# Nanobody mutations against a Daphnia SleB domain-containing protein

The target was a cell wall hydrolase SleB domain-containing protein from Daphnia.

Target sequence: MTENVSLDRSTPQGKQNYDILKKTLIGEAASESEEGQRAIFWVIYNRVRGNNTYWYDAFEGNNIVGVCLAKHQFECWNPGEESDDLIKNLNTSWAKKKMAEIDEWLPRVFEEQNPIGECDHYNNPNKKEDWKELSCINNLDFVKTIGNHHFYRTKPI

Starting nanobody, numbered sequentially along the chain: QVQLQESGGGLVQAGGSLRLSCAASRSGIDIRKMNWYRQPPGMQRELVATILMGDVTNYADSVKGRFTISRDRARNTVYLQMNSLKPEDTGVYYCNAKIEDRETGDENEYWGQGTQVTVSS

The two are predicted to dock like this:
């Protein structure tokens, strides 16, 4: 339970969770506010807790790393051009500055309230490509907007 | 089909350095995760270093600060730079990779044949 969402960099899992999550936030939300980036962290957290096998990579298991690297869930990690572009961007001085800013709040993310509750999906509604996967899901409730992103919760049955 | 080929092993004196390479046999793939394992004489195989997507790395405590895992994405090759080698680092070093075929989307796990590293006192 705690290890699969741990951000404690003194442990192997916590370090990998932290490092992958930070890079995911750059790939998904580098230009968003801290509040917008926190919200995406909580989507990832909620997916780990939801334990849906479609939301995590089988090799990595149900943890923050596995959720971030799940196929087709976070575009920045899609194989080929998208992940190549992310790697290039991570080496820029701009991205390193953004990662340093994330380092100022991410270690204490659990000390703040979850702004999106049980939301397990998000998109940028102004980007046509962000609708490709979301439009195939017919049981999502819109919950709120933070920055450029809409956040959604899977309907309870 | 993908094959992993290790190279760079050999005999080295304590305090020396070696650089291991692990190259994938074809193009059109993504290495999603690469591990280096080692098997000391008469012992079980143990994890030494990991590199994930985004060049996120992790190391066994026994090698931290001495070994560095890295990759060259253009050549589908992963490296293990081993510095300040000790006799305890002696063993057969294996690469292990999770690889995705870009055309089919198939993901499979592969092992190399191993390369001997011997550190003399």
């Amino acid at each position: 339970m705690t290890e699969n969402v741990s951000l404690d960099r003194s442990t192997p899992q916590g370090k990998q969770n932290y490092d992958i999550l930070k890079k995911t936030l750059i790939g998904e939300a580098a230009s968003e506010s801290e509040e917008g980036q926190r919200a995406i962290f909580w989507v990832i957290y909620n997916r780990v807790r939801g334990n849906n096998t479609y939301w995590y990579d089988a090799f990595e298991g149900n943890n923050i790393v596995g959720v971030c690297l799940a196929k087709h869930q976070f575009e920045c990690w899609n194989p080929g051009e998208e992940s190549d572009d992310l790697i290039k961007n991570l080496n820029t001085s701009w991205a390193k500055k953004k990662m340093a800013e994330i380092d100022e709040w991410l270690p204490r993310v659990f000390e703040e309230q979850n702004p999106i509750g049980e939301c397990d999906h998000y998109n940028n509604p102004n980007k046509k490509e962000d609708w490709k996967e979301l439009s195939c899901i017919n049981n999502l409730d819109f919950v709120k907007t933070i920055g450029n992103h809409h956040f959604y919760r899977t309907k309870p049955i | 089909q993908v094959q992993l080929q290790e190279s760079g092993g050999g005999l080295v004196q304590a305090g020396g350095s070696l650089r291991l390479s692990c190259a994938a046999s074809r193009s059109g793939i993504d290495i999603r995760k690469m591990n280096w394992y080692r098997q000391p004489p008469g012992m079980q195989r143990e994890l030494v270093a990991t590199i994930l997507m985004g060049d996120v790395t992790n190391y066994a405590d026994s090698v931290k600060g001495r070994f560095t895992i890295s990759r060259d994405r253009a050549r589908n090759t992963v490296y293990l730079q081993m510095n300040s080698l000790k006799p305890e680092d002696t063993g057969v070093y294996y690469c292990n990779a999770k690889i995705e075929d870009r055309e089919t989307g198939d993901e499979n796990e592969y092992w190399g044949q191993g390369t001997q590293v011997t550190v003399s006192s």

All structures and changes in binding were computed from modelled interfaces, and none was measured.

## Trial 1

M53L, R102D and E103P were introduced into the starting design, the initial reference. Binder Met53 had packed against target Leu69 and Trp77, Arg102 had paired with target Asp84, and Glu103 had no steady partner. The predicted verdict was severe impairment, and the mutations were discarded. No reliable pose emerged; charge reversal near target Asp84 was one possible cause.

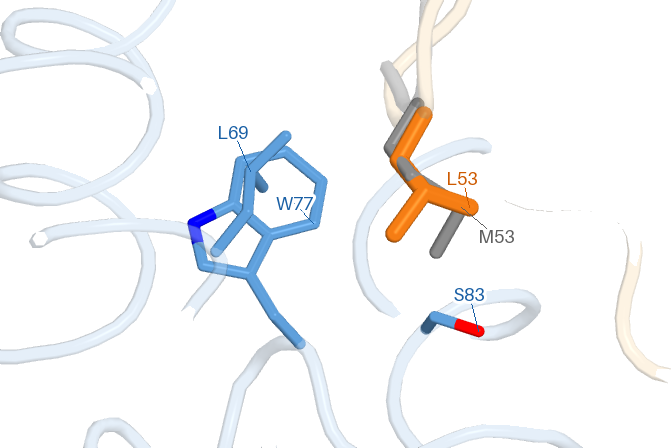
M53L beside target Leu69, Trp77 and Ser83, with the old side chain gray, the new one orange and target residues blue. Throughout, dashed lines are the polar contacts of just the one model drawn; only those that persist from model to model count as bonds in the text.

## Trial 2

R32L replaced a CDR1 arginine that hydrogen-bonded to the backbone of target Leu69. The variant was predicted to bind far less avidly than the reference and was dropped. Its placement was uncertain, plausibly because leucine's side chain cannot donate that bond.

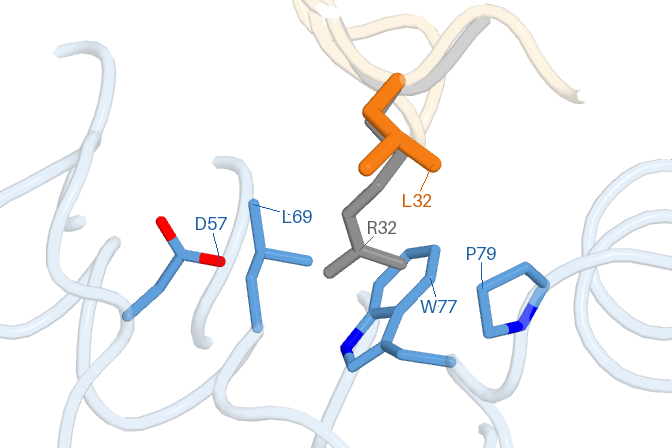
R32L with target Asp57, Leu69, Trp77 and Pro79.

## Trial 3

T50N, L52I and R102S altered binder Thr50, which grazed target Gln16; Leu52, which packed against target Gln16 and Ile20; and Arg102, the partner of target Asp84. The variant ranked below the reference in predicted binding and was not kept.

Asn50 hydrogen-bonded to target Gln16, but Ile52 only brushed the surface and Ser102 had no steady contact. Binder Lys33, Asn58 and Glu100 also lost interactions. These losses probably outweighed the new bond.

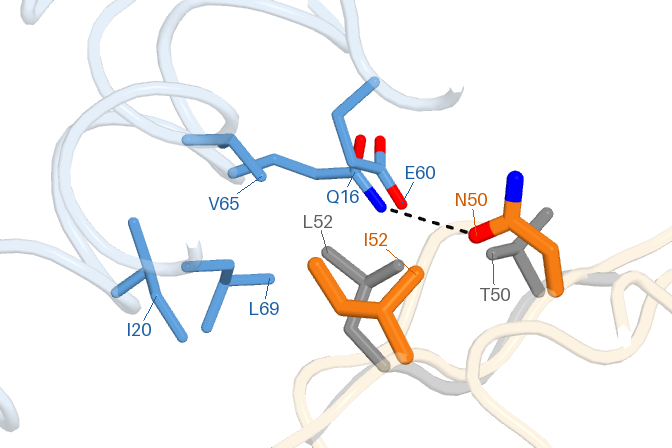
L52I and T50N with target Gln16, Ile20, Glu60, Val65 and Leu69.

## Trial 4

M53I, V56W and N58H all lay in CDR2. Met53 had rested on target Leu69 and Trp77, and Val56 on target Asp19, Ile20 and Lys23. Asn58 had touched target Gln16 and hydrogen-bonded to the backbone of target Pro12. Predicted binding deteriorated sharply, so the reference stood. No dependable pose was found; tryptophan may have crowded the target helix, although its effect was not isolated.

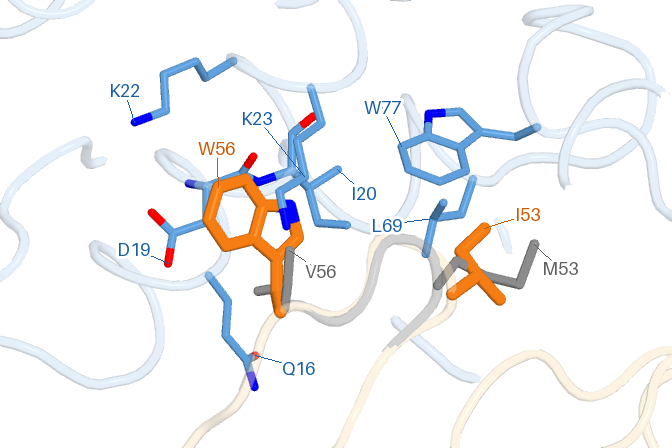
V56W and M53I, laid onto the reference pose, near target Asp19, Ile20, Lys23, Leu69 and Trp77.

## Trial 5

V56S, N58F and G105T changed the same helix-facing valine and asparagine, plus CDR3 Gly105, whose backbone hydrogen-bonded to target Lys71. The computed verdict was marked impairment, and the set was rejected. The binder could not be placed confidently. Reduced nonpolar packing, lost hydrogen bonding or a constrained loop could each have contributed.

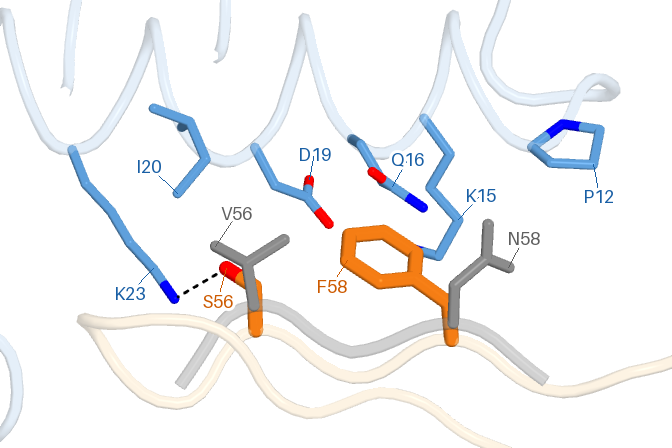
N58F and V56S with target Pro12, Lys15, Gln16, Asp19, Ile20 and Lys23.

## Trial 6

D55E, N58T and E107Y replaced binder Asp55, which skimmed target Lys23; Asn58, which engaged target Pro12 and Gln16; and Glu107, which sat near the like-charged target Asp57. The variant was predicted to bind more avidly and became the reference.

Glu55 remained peripheral. Thr58 packed against target Lys15 and Gln16 and hydrogen-bonded to the latter. Tyr107 lay against target Asp57 and Phe59 and hydrogen-bonded to the aspartate. Binder Arg73 gained a salt bridge to target Asp84, while binder Lys98 lost its bridge to target Asp57. Relieved repulsion and added packing probably helped, but no mutation could be credited alone.

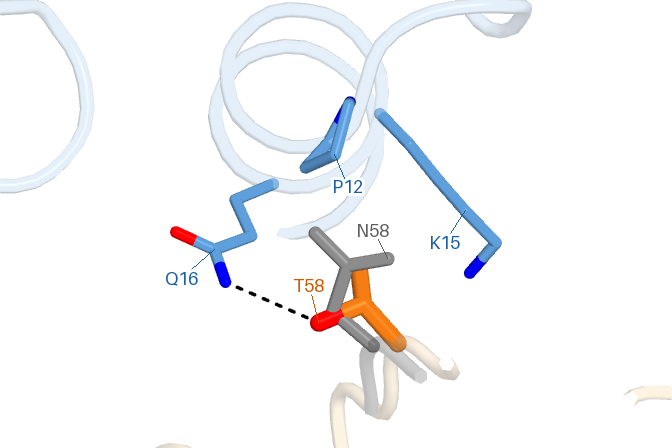
N58T with target Pro12, Lys15 and Gln16.

## Trial 7

V56L enlarged the binder side chain resting on target Asp19, Ile20 and Lys23. The variant ranked far below the reference in predicted binding and was set aside. No convincing pose remained. Because leucine is also nonpolar, the site probably depended on valine's compact, branched shape.

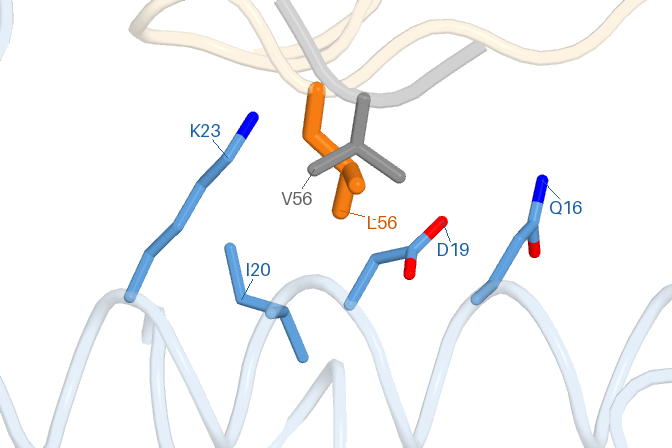
V56L with target Gln16, Asp19, Ile20 and Lys23.

## Trial 8

E55D, T58L and Y107V altered binder Glu55, marginal to target Lys23; Thr58, on target Lys15 and Gln16; and Tyr107, on target Asp57 and Phe59. Modelled binding deteriorated greatly, leaving the reference unchanged. The pose was unresolved, perhaps because the hydroxyls bonding to target Gln16 and Asp57 were removed together.

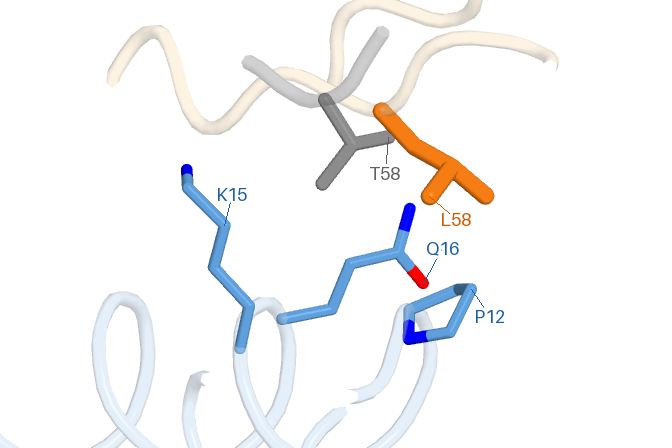
T58L with target Pro12, Lys15 and Gln16.

## Trial 9

R32M put a long, uncharged side chain in place of the arginine bonded to the backbone of target Leu69. The predicted verdict was severe impairment, and the mutation was discarded. As with leucine, no trustworthy pose emerged, suggesting that arginine's charged, hydrogen-bonding tip mattered beyond its length.

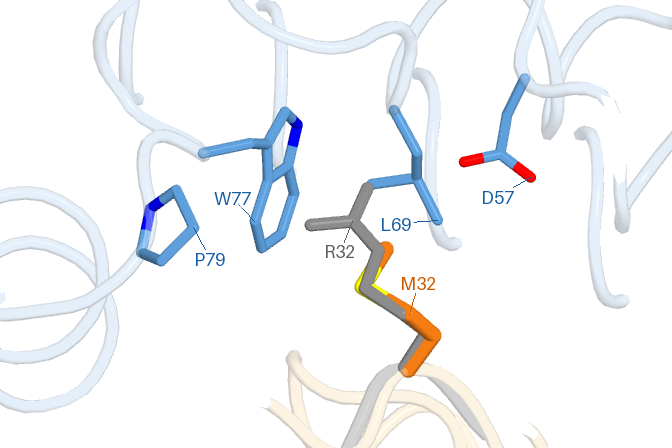
R32M, laid onto the reference pose, with target Asp57, Leu69, Trp77 and Pro79.

## Trial 10

G54Y added an aromatic ring to the CDR2 glycine whose backbone hydrogen-bonded to target Lys23. The variant was expected to bind far less avidly and was dropped. It had no reliable placement, possibly because this close backbone approach left no room for a ring.

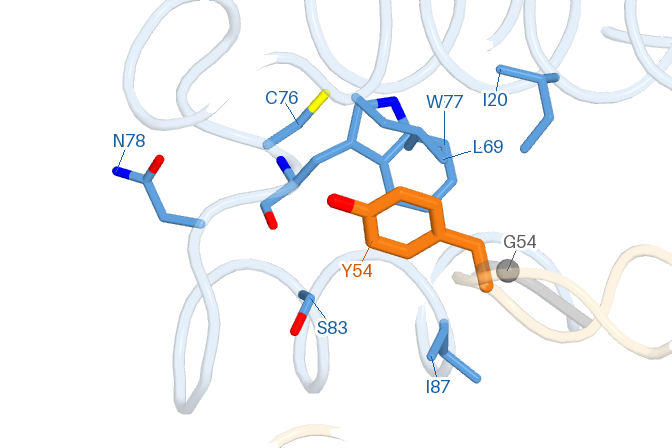
G54Y, laid onto the reference pose, near target Ile20, Leu69, Cys76, Trp77 and Ile87.

## Trial 11

G54R placed a flexible, charged side chain at the same backbone contact with target Lys23. The variant ranked far below the reference in predicted binding and was not retained. The pose was again uncertain. Similar results with such different residues suggested a need for glycine's small size or backbone freedom.

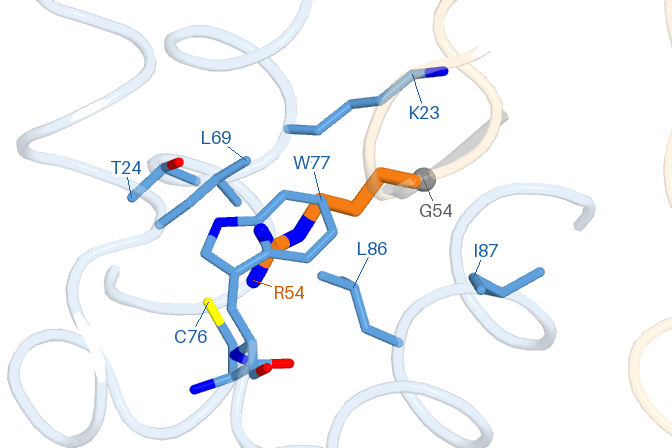
G54R, laid onto the reference pose, near target Lys23, Thr24, Trp77, Leu86 and Ile87.

## Trial 12

K33R exchanged the CDR1 lysine that formed a salt bridge with target Glu60. Predicted binding improved, and the variant became the reference. Arg33 kept the bridge and added a hydrogen bond to target Gln16, probably because its broad guanidinium group could reach both partners.

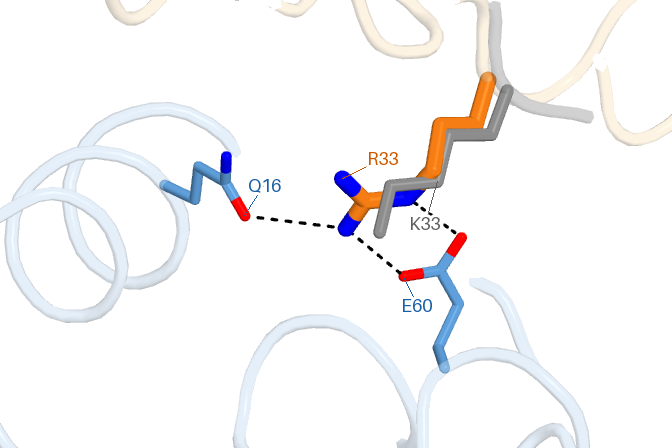
K33R with target Gln16 and Glu60.

## Trial 13

L52V, T58Y and E100L changed binder Leu52, on target Gln16 and Ile20; Thr58, now on target Pro12, Lys15 and Gln16; and Glu100, paired with target Lys71. The computed verdict was marked impairment, so the reference stood.

Val52 retained only target Ile20, Tyr58 lost the Gln16 hydrogen bond and Lys15 packing, and Leu100 touched target Pro79 but lacked the salt bridge. Binder Gly54 also lost its bond to target Lys23. New contacts from binder Arg32 to the target Trp77 backbone and from binder Glu55 to target Lys23 apparently did not compensate.

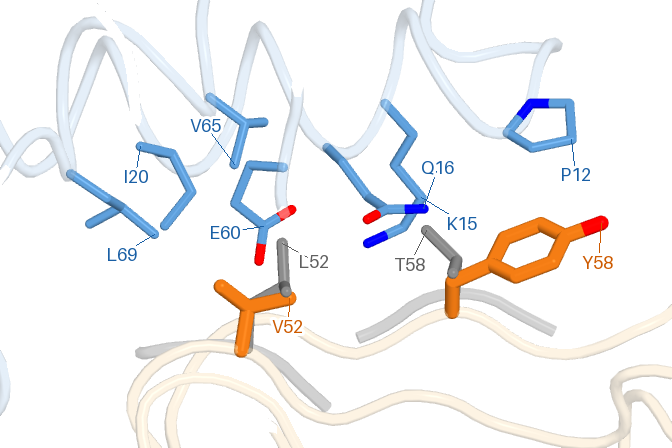
T58Y and L52V near target Pro12, Lys15, Gln16 and Ile20.

## Trial 14

V56P, R102K and Y107F altered binder Val56, on target Gln16, Asp19, Ile20 and Lys23; Arg102, which now only grazed target Gly80; and Tyr107, on target Asp57 and Phe59. The variant was predicted to bind far less avidly and was rejected. No credible pose was obtained. Proline may have distorted CDR2, and phenylalanine lacked the hydroxyl for bonding to target Asp57.

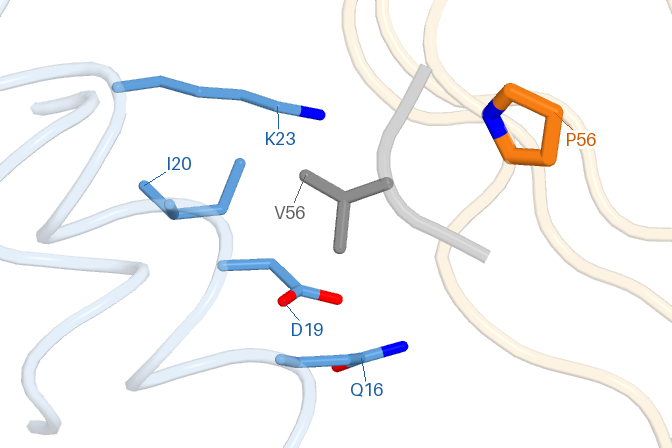
V56P with target Gln16, Asp19, Ile20 and Lys23.

## Trial 15

R102I replaced the CDR3 arginine lying loosely beside target Gly80. The variant ranked above the reference in predicted binding and was kept. Ile102 packed against target Pro79, and binder Glu100 added packing against target Lys71. With the arginine no longer paired to target Asp84, a nonpolar side chain probably suited the neighbouring proline better.

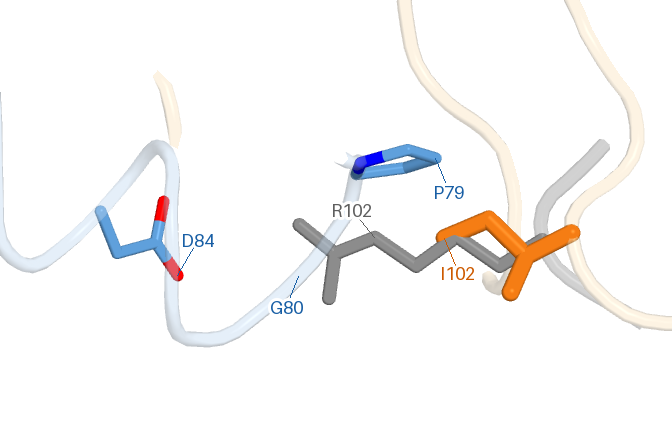
R102I with target Pro79, Gly80 and Asp84.

## Final design and target preferences

The best design carried K33R, D55E, N58T, R102I and E107Y. Its interface was modelled confidently, and its predicted binding far exceeded that of the starting nanobody.

Final sequence: QVQLQESGGGLVQAGGSLRLSCAASRSGIDIRRMNWYRQPPGMQRELVATILMGEVTTYADSVKGRFTISRDRARNTVYLQMNSLKPEDTGVYYCNAKIEDIETGDYNEYWGQGTQVTVSS

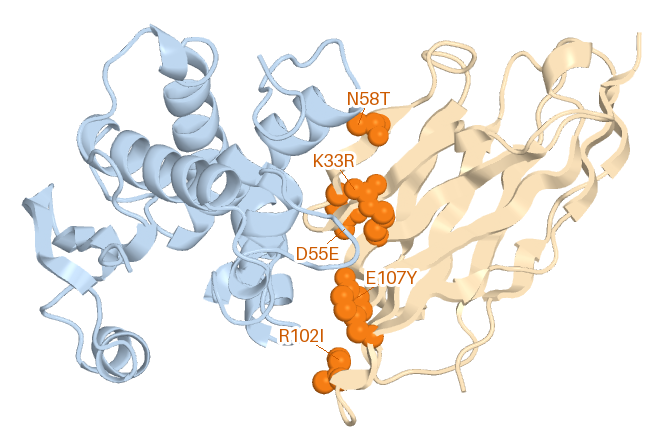
The final complex, with the target pale blue, the binder pale orange and the mutated side chains as orange spheres.

The predictions favored a closely fitted CDR2 against the target helix spanning Pro12 to Lys23: leucine at binder position 52, glycine at 54, compact valine at 56 and a small hydrogen-bonding threonine at 58, with Met53 covering target Leu69 and Trp77. In CDR1, they favored arginine at 32 for the target Leu69 backbone and at 33 for target Glu60 and Gln16. In CDR3, they favored Glu100 opposite target Lys71, nonpolar Ile102 on target Pro79 and Tyr107 against target Asp57 and Phe59. Support for binder positions 52, 53, 58, 100 and 107 came only from combined mutations.

The models most clearly disfavored nonpolar replacements for binder Arg32, large side chains at 54 and even modest enlargement of Val56. Less directly, they argued against bulky residues at binder position 58 and an acidic residue facing target Asp57.